The target is a DUF2695 domain-containing protein from Micrococcaceae.

Target sequence: MEEYTVTELEDALKVVKQLLPPRYECLACYLNRMLASRNCNGLKWCTTYRDLRAPRATAMERKFPDLGGYCDCEVLANIFHINDALWSSAEGGSADDAYVPACHKVRLGTIKPCELWLMRSGVQWGGGVFRSATRAS

Starting binder: NPSEVAKKILEAIKDLIEISEKNLKKLKADPGSSSAEIKRAKRVLKEFKDLFPEYRAQFLLHLKIEAEEKNQ

Modelled complex:
């Protein structure tokens, strides 16, 4: 009874690829594209990414709340920040707000973002500093 | 539970491989099938098969990490 058309299998492949982080996609790019079409529910997508791509990052659920990330949307908004210089250089895209440059990739085993994102570091007196994570790798 | 998530994903990929293999076999046996349709089915099967060893490795890594934690 499991008769599928080629089109249905192609559609299934698209869903699988959307749900799973491809090799070398960074956490921030993964969150950005997952939250574009799916609900924020705690750290669901952070945890999915960590479990599939960075399994040794076991302190994530402890560290992210300290940085202001209690859920996936807060992680994306408060821990990661758009590196404006690199997003503005993607002029070949449409004027649509949904335009996103391709992930610049990261090594396997990290939850740090690629160059498209700045990451929050230390907090003193009401705010952190956003820095490139790739320089600190 | 990280190993359970990885296991479920691996099982889903395995099921999709089996379904894709059945689809390709049916297309090759049907004289009405176009070569373009067969080529598309081969590509889909290959893409699912390419995912499987990657996610099998992740599942095995989670089992290793869980065993290490139990030895503490």

All structures and binding outcomes here are computed predictions, not laboratory measurements.

## Candidate 1: Arg40Tyr

Arg40, on the binder's second helix, lies against target Val6, hydrogen-bonds to Thr7 and forms a salt bridge with Glu10. With tyrosine, predicted binding is greatly reduced. The binder can no longer be placed reliably, perhaps because the substitution both removes a useful charge and adds a bulky, rigid ring.

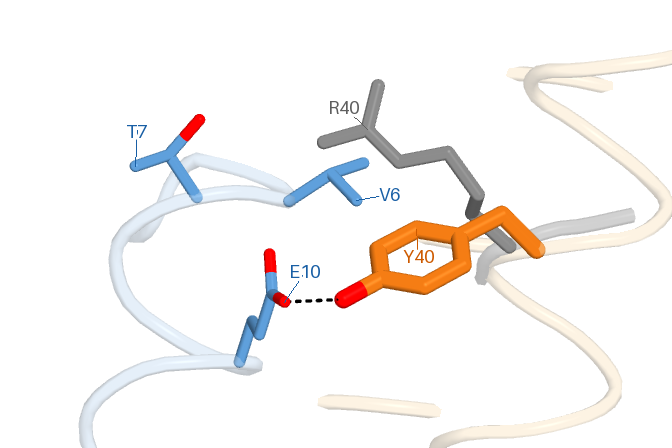
Arg40Tyr beside target Val6, Thr7 and Glu10, with the old side chain gray, the new one orange and target residues blue. Here and below, any dashes link polar atoms that lie close in one sampled model; the text follows the consensus of the predictions, so the two can differ.

## Candidate 2: Phe48His

Histidine replaces Phe48, a second-helix residue resting on target Ala12, Leu13 and Val16. Predicted binding is sharply reduced, and no dependable bound arrangement emerges. A smaller, polar ring is probably a poor cover for this hydrophobic patch.

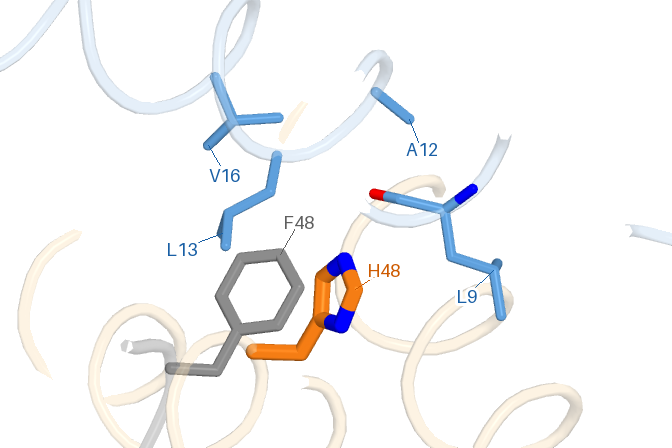
Phe48His with target Leu9, Ala12, Leu13 and Val16.

## Candidate 3: Leu27Ala

On the binder's first helix, Leu27 only grazes target Val6. Trimming it to alanine leaves predicted binding essentially unchanged. Ala27 makes no lasting contact, and binder Ile9 loses touch with target Leu20. The leucine seems dispensable, but the substitution is not kept.

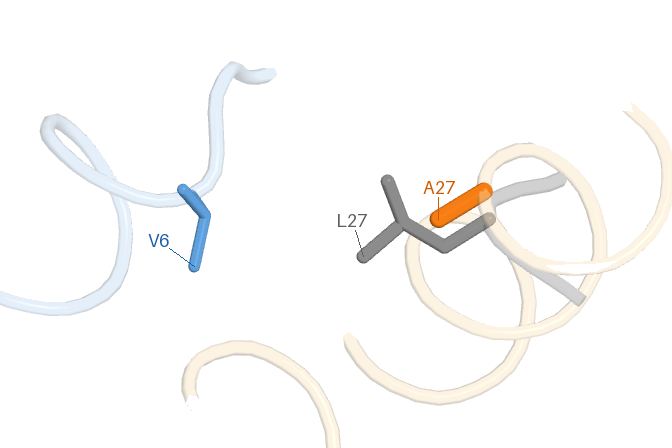
Leu27Ala near target Val6.

## Candidate 4: Leu16Thr

Binder Leu16, also on the first helix, brushes target Ala12 and Val16. Threonine greatly reduces predicted binding and leaves the binder's placement uncertain. Such light contacts hardly explain this. Leucine may support packing between the binder's helices, and the beta-branched threonine is a poorer helix former.

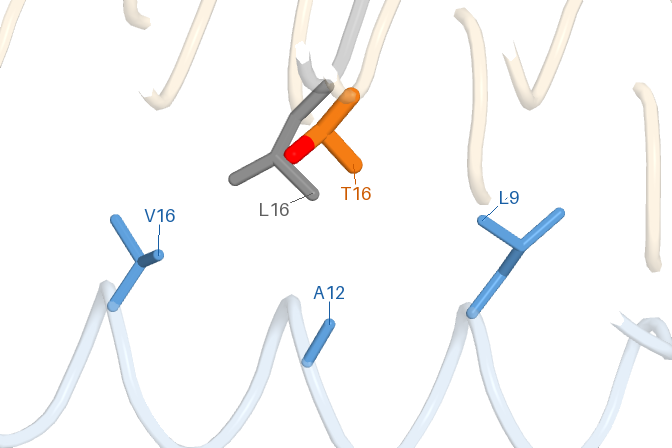
Leu16Thr with target Leu9, Ala12 and Val16.

## Candidate 5: Leu51Glu

This substitution puts a charge on the second helix, where Leu51 lightly touches target Val16. Predicted binding is reduced. Glu51 lies against target Val16 and Lys17 without a salt bridge. Binder Ile9 and Tyr55 both lose target Leu52, while gaining contacts with Leu19 and the Val16 backbone, respectively. The carboxylate probably unsettles a hydrophobic region.

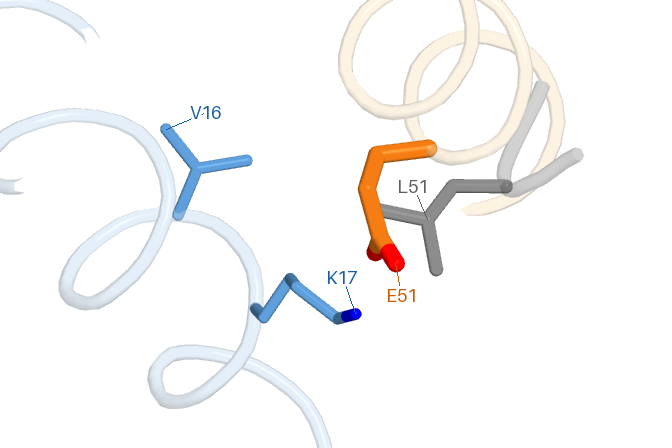
Leu51Glu beside target Val16 and Lys17.

## Candidate 6: Lys26Asn

Lys26, on the first helix, forms a salt bridge with target Glu3. With asparagine, predicted binding is about the same. Asn26 finds no steady partner, so the bridge probably contributes little, as is common for charge pairs exposed to water. The working design keeps lysine.

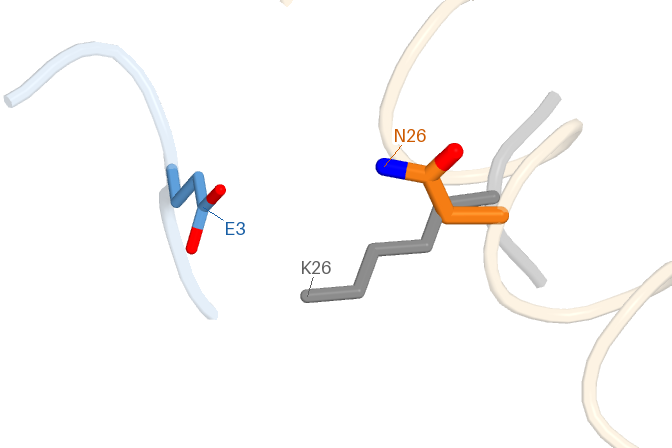
Lys26Asn near target Glu3.

## Candidate 7: Arg40His

Histidine now replaces the binder arginine that reaches target Val6, Thr7 and Glu10. The result is reduced predicted binding. His40 touches Val6 and hydrogen-bonds to Glu10, but the salt bridge and Thr7 bond disappear, as does binder Asn23's bond to the target Tyr4 backbone. Histidine likely lacks the necessary reach and charge.

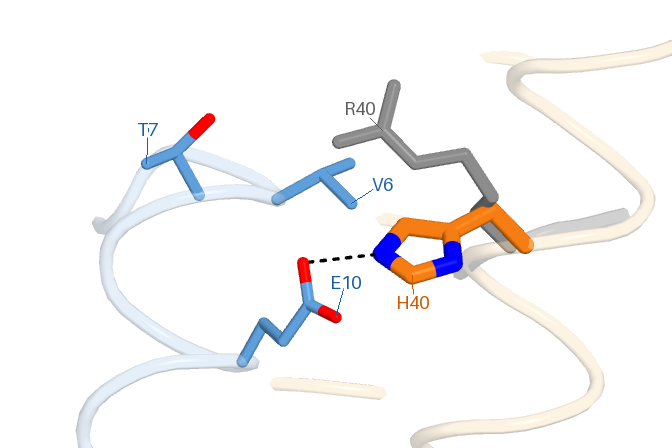
Arg40His with target Val6, Thr7 and Glu10.

## Candidate 8: Glu47Asp

Glu47, on the second helix, touches target Leu13 and pairs with Lys17. Shortening it to aspartate leaves predicted binding effectively unchanged. Asp47 preserves both interactions, suggesting that either acid can span the gap. Glutamate stays in the working design.

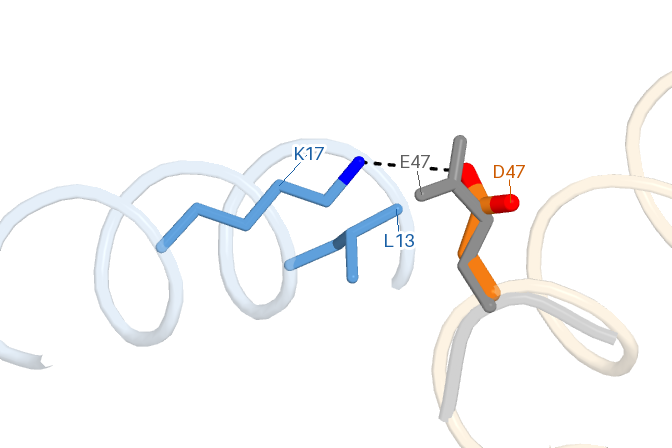
Glu47Asp beside target Leu13 and Lys17.

## Candidate 9: Ile19Ala

Alanine replaces Ile19, which leans on target Tyr4 from the first helix. Predicted binding is improved, and this becomes the working design. Ala19 still touches Tyr4, so the contacts offer no clear explanation. A small side chain may fit more comfortably, or alanine may stabilize the helix.

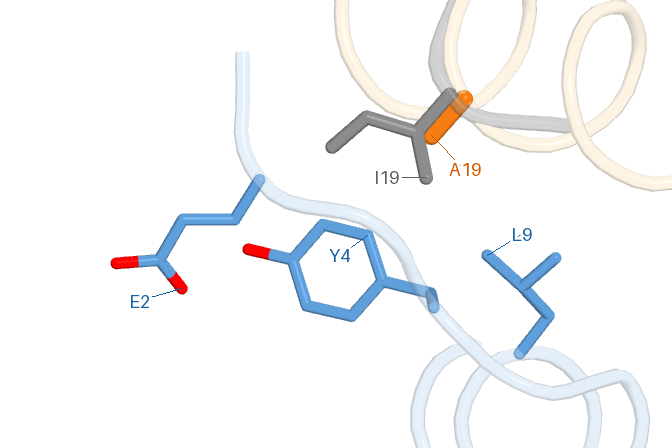
Ile19Ala with target Glu2, Tyr4 and Leu9.

## Candidate 10: Pro2Ala

Pro2, in the binder's opening loop, has only marginal contact with target Asp51 in the working design. Predicted binding is about unchanged with alanine. Ala2 rests on Asp51, and binder Glu54 and Tyr55 gain hydrogen bonds to the target backbone. These apparently add little, and proline stays.

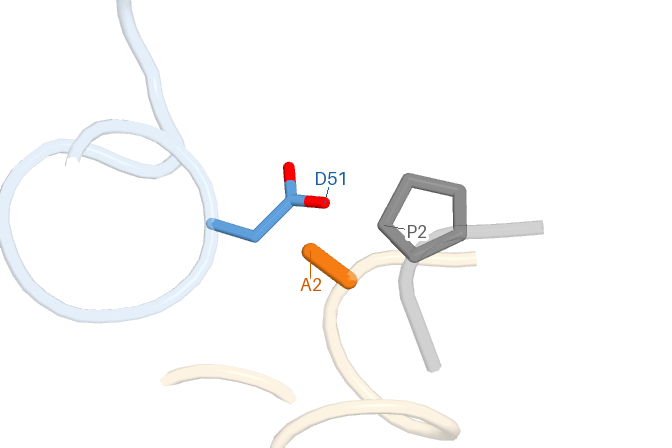
Pro2Ala near target Asp51.

## Candidate 11: Arg40Gly

Glycine removes the binder side chain that engages target Val6, Thr7 and Glu10. This reduces predicted binding. Gly40 has no stable contact, and binder Asn23 again loses its bond to target Tyr4. Arginine's interactions appear to anchor this end, while tyrosine's larger penalty suggests an extra cost from its shape.

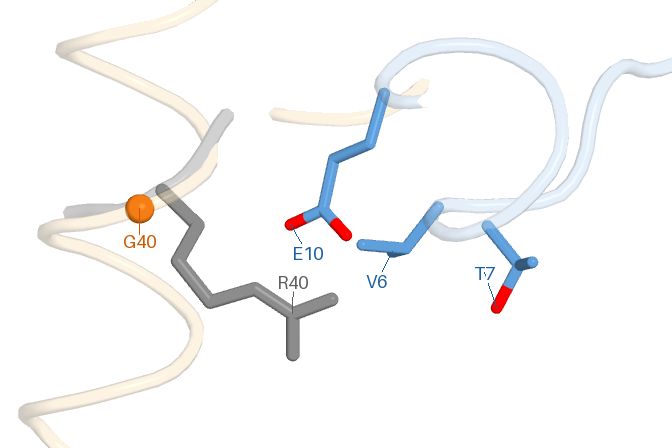
Arg40Gly beside target Val6, Thr7 and Glu10.

## Candidate 12: Ser20Asn

Ser20, on the first helix, just reaches target Leu9. When it becomes asparagine, predicted binding is reduced. Asn20 sits more fully against Leu9 and binder Arg43 pairs with target Glu10, but binder Asn23 loses its bond to the target Tyr4 backbone. The added bulk may nudge that segment out of position.

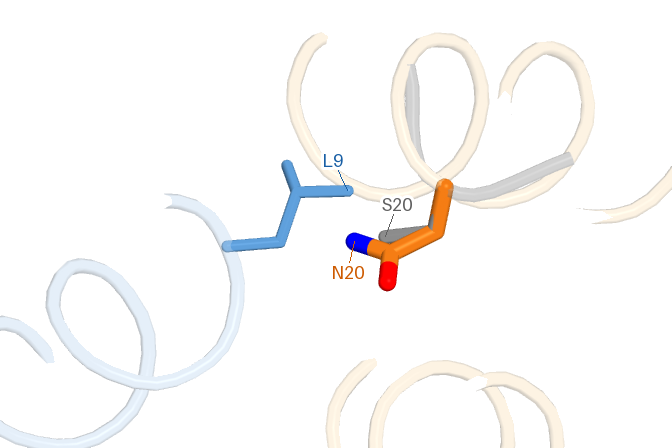
Ser20Asn near target Leu9.

## Candidate 13: His62Tyr

Late in the second helix, His62 touches target Asp51 and Pro55 and hydrogen-bonds to the Asp51 backbone. Tyrosine gives reduced predicted binding. It keeps Pro55 but bonds to the target Leu52 backbone instead, as does binder Gln58. The longer side chain probably cannot reproduce histidine's fit against Asp51.

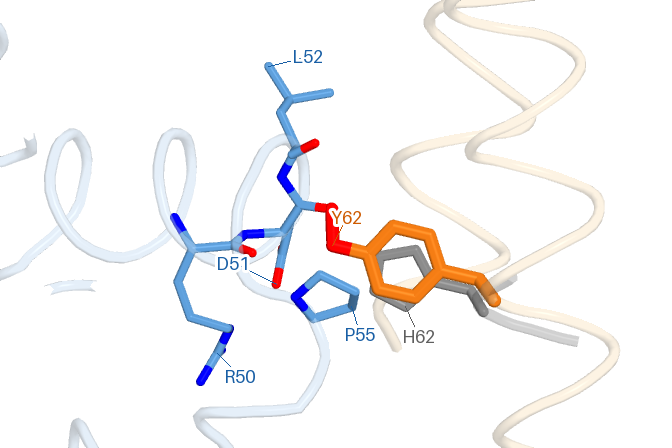
His62Tyr with target Arg50, Asp51, Leu52 and Pro55.

## Candidate 14: Glu54Tyr

Tyrosine replaces Glu54, a second-helix residue that touches target Arg23 and forms a salt bridge with Arg53. Predicted binding is greatly reduced. Tyr54 lies against Arg53 and hydrogen-bonds to it, while binder Tyr55 loses its own bond there and binder Ile9 leaves target Leu52. Losing the charge pair and disturbing Tyr55 may both contribute.

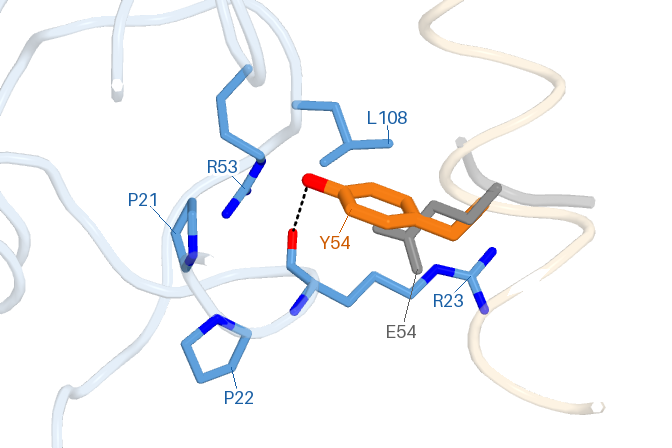
Glu54Tyr among target Pro21, Pro22, Arg23, Arg53 and Leu108.

## Candidate 15: Val5Leu

Val5, early in the first helix, has no consistent contact with the target. Leucine improves predicted binding and joins Ala19 in the working design. Leu5 reaches target Thr48, Asp51 and Leu52. Its extra length probably extends the packed surface, and it also suits a helix better than valine.

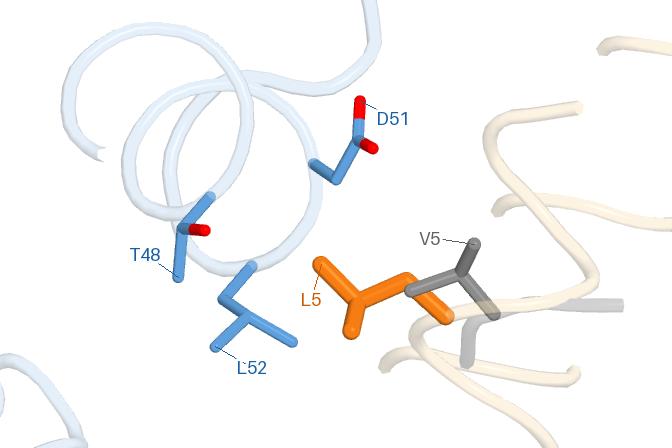
Val5Leu beside target Thr48, Asp51 and Leu52.

## Candidate 16: Leu61Asp

Leu61, on the second helix, rests on target Pro55. With aspartate there, predicted binding is reduced. Asp61 makes no steady contact, and packing is also lost at target Thr48, Asp51 and Leu52. A short, charged side chain is likely a poor partner for proline's nonpolar ring.

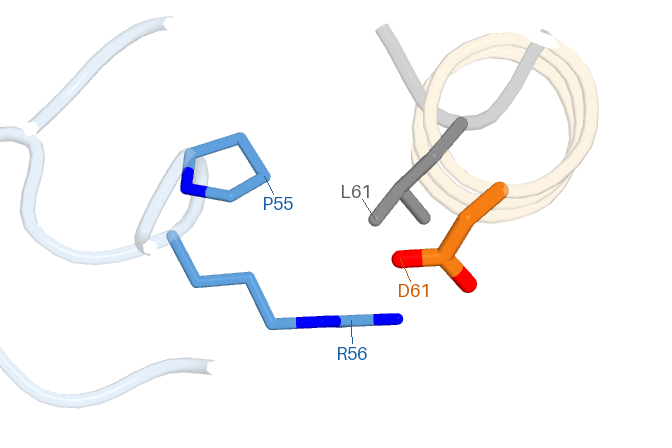
Leu61Asp near target Pro55 and Arg56.

## Candidate 17: Asp15Ser

Serine replaces Asp15, a first-helix residue with no regular target partner. Predicted binding remains about the same. Ser15 is equally unengaged, so this position seems to matter little to the interface. The substitution is not carried forward.

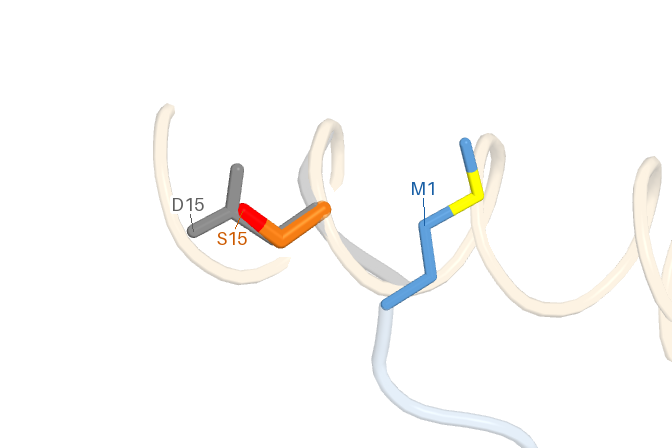
Asp15Ser with target Met1.

## Candidate 18: Glu66Arg

This substitution reverses the charge of Glu66, which sits near the second helix's end without a stable target contact. Predicted binding is improved, and the working design takes on Arg66. It touches target Thr58 and forms a salt bridge with Glu61, despite lying near the positive Arg50.

Binder Ser3 also gains contacts with target Thr47, Thr48 and Asp51, while binder Leu5 loses Thr48 and binder His62 loses its Asp51 backbone bond. The benefit could come from this rearrangement or from removing a negative charge near target Glu61.

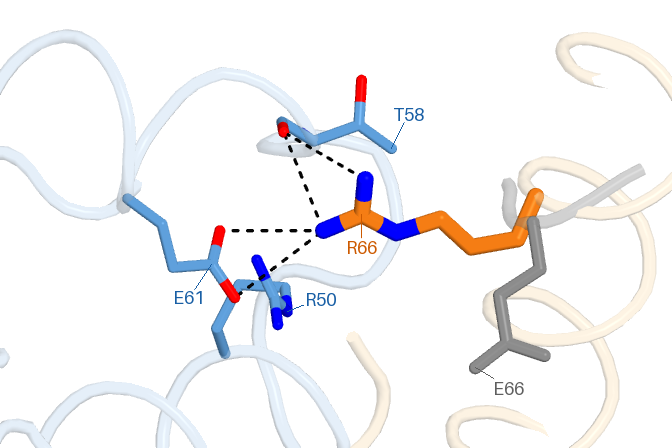
Glu66Arg with target Arg50, Thr58 and Glu61, the old binder overlaid on the new pose.

## Candidate 19: Arg66Thr

Threonine replaces the binder arginine that contacts target Thr58 and Glu61 beside Arg50. Predicted binding is roughly unchanged, so arginine stays. Thr66 only skims Thr58, with neither the salt bridge nor the close positive charges. This suggests the earlier gain owes more to removing glutamate than to forming the bridge.

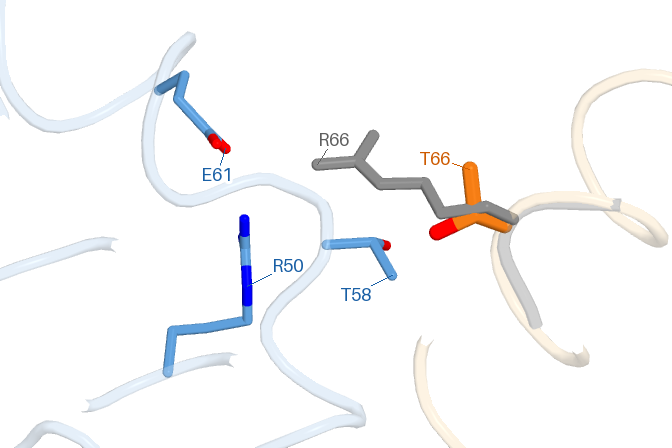
Arg66Thr beside target Arg50, Thr58 and Glu61.

## The final design and what the target wants

The best design overall is Val5Leu/Ile19Ala/Glu66Arg. Its predicted binding is greatly improved over the start, and its interface is modelled with confidence.

Final binder: NPSELAKKILEAIKDLIEASEKNLKKLKADPGSSSAEIKRAKRVLKEFKDLFPEYRAQFLLHLKIRAEEKNQ

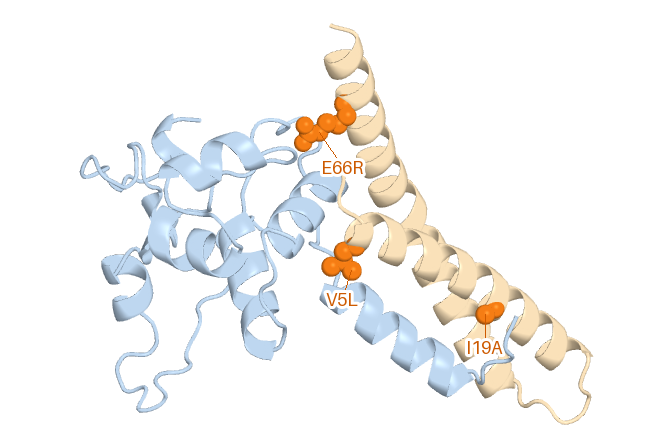
The final complex, with the target pale blue, the binder pale orange and side chains that differ from the start as orange spheres.

The predictions favor a nonpolar center, with binder Phe48, Leu16 and Leu51 covering the target stretch of Ala12, Leu13, Val16 and Leu20. Binder Leu61 supplies similar cover for target Pro55. The polar or charged replacements tried at these positions all reduce predicted binding, even where the original contact looks slight.

Around that center, the favored polar anchors are binder Arg40 at target Thr7 and Glu10, binder Glu54 at target Arg23 and Arg53, and binder His62 near target Asp51 and Pro55. Tyrosine is disfavored at all three. Binder Asn23's bond to the target Tyr4 backbone and binder Tyr55's contacts also look worth preserving, although neither residue is tested directly.

At the edges, the predictions favor small side chains at binder positions 19 and 20, leucine at 5 (which ends up against target Lys44 and Trp45), and arginine or threonine over glutamate at 66. Binder positions 2, 15, 26 and 27 tolerate the substitutions tried, and 47 accepts either acid.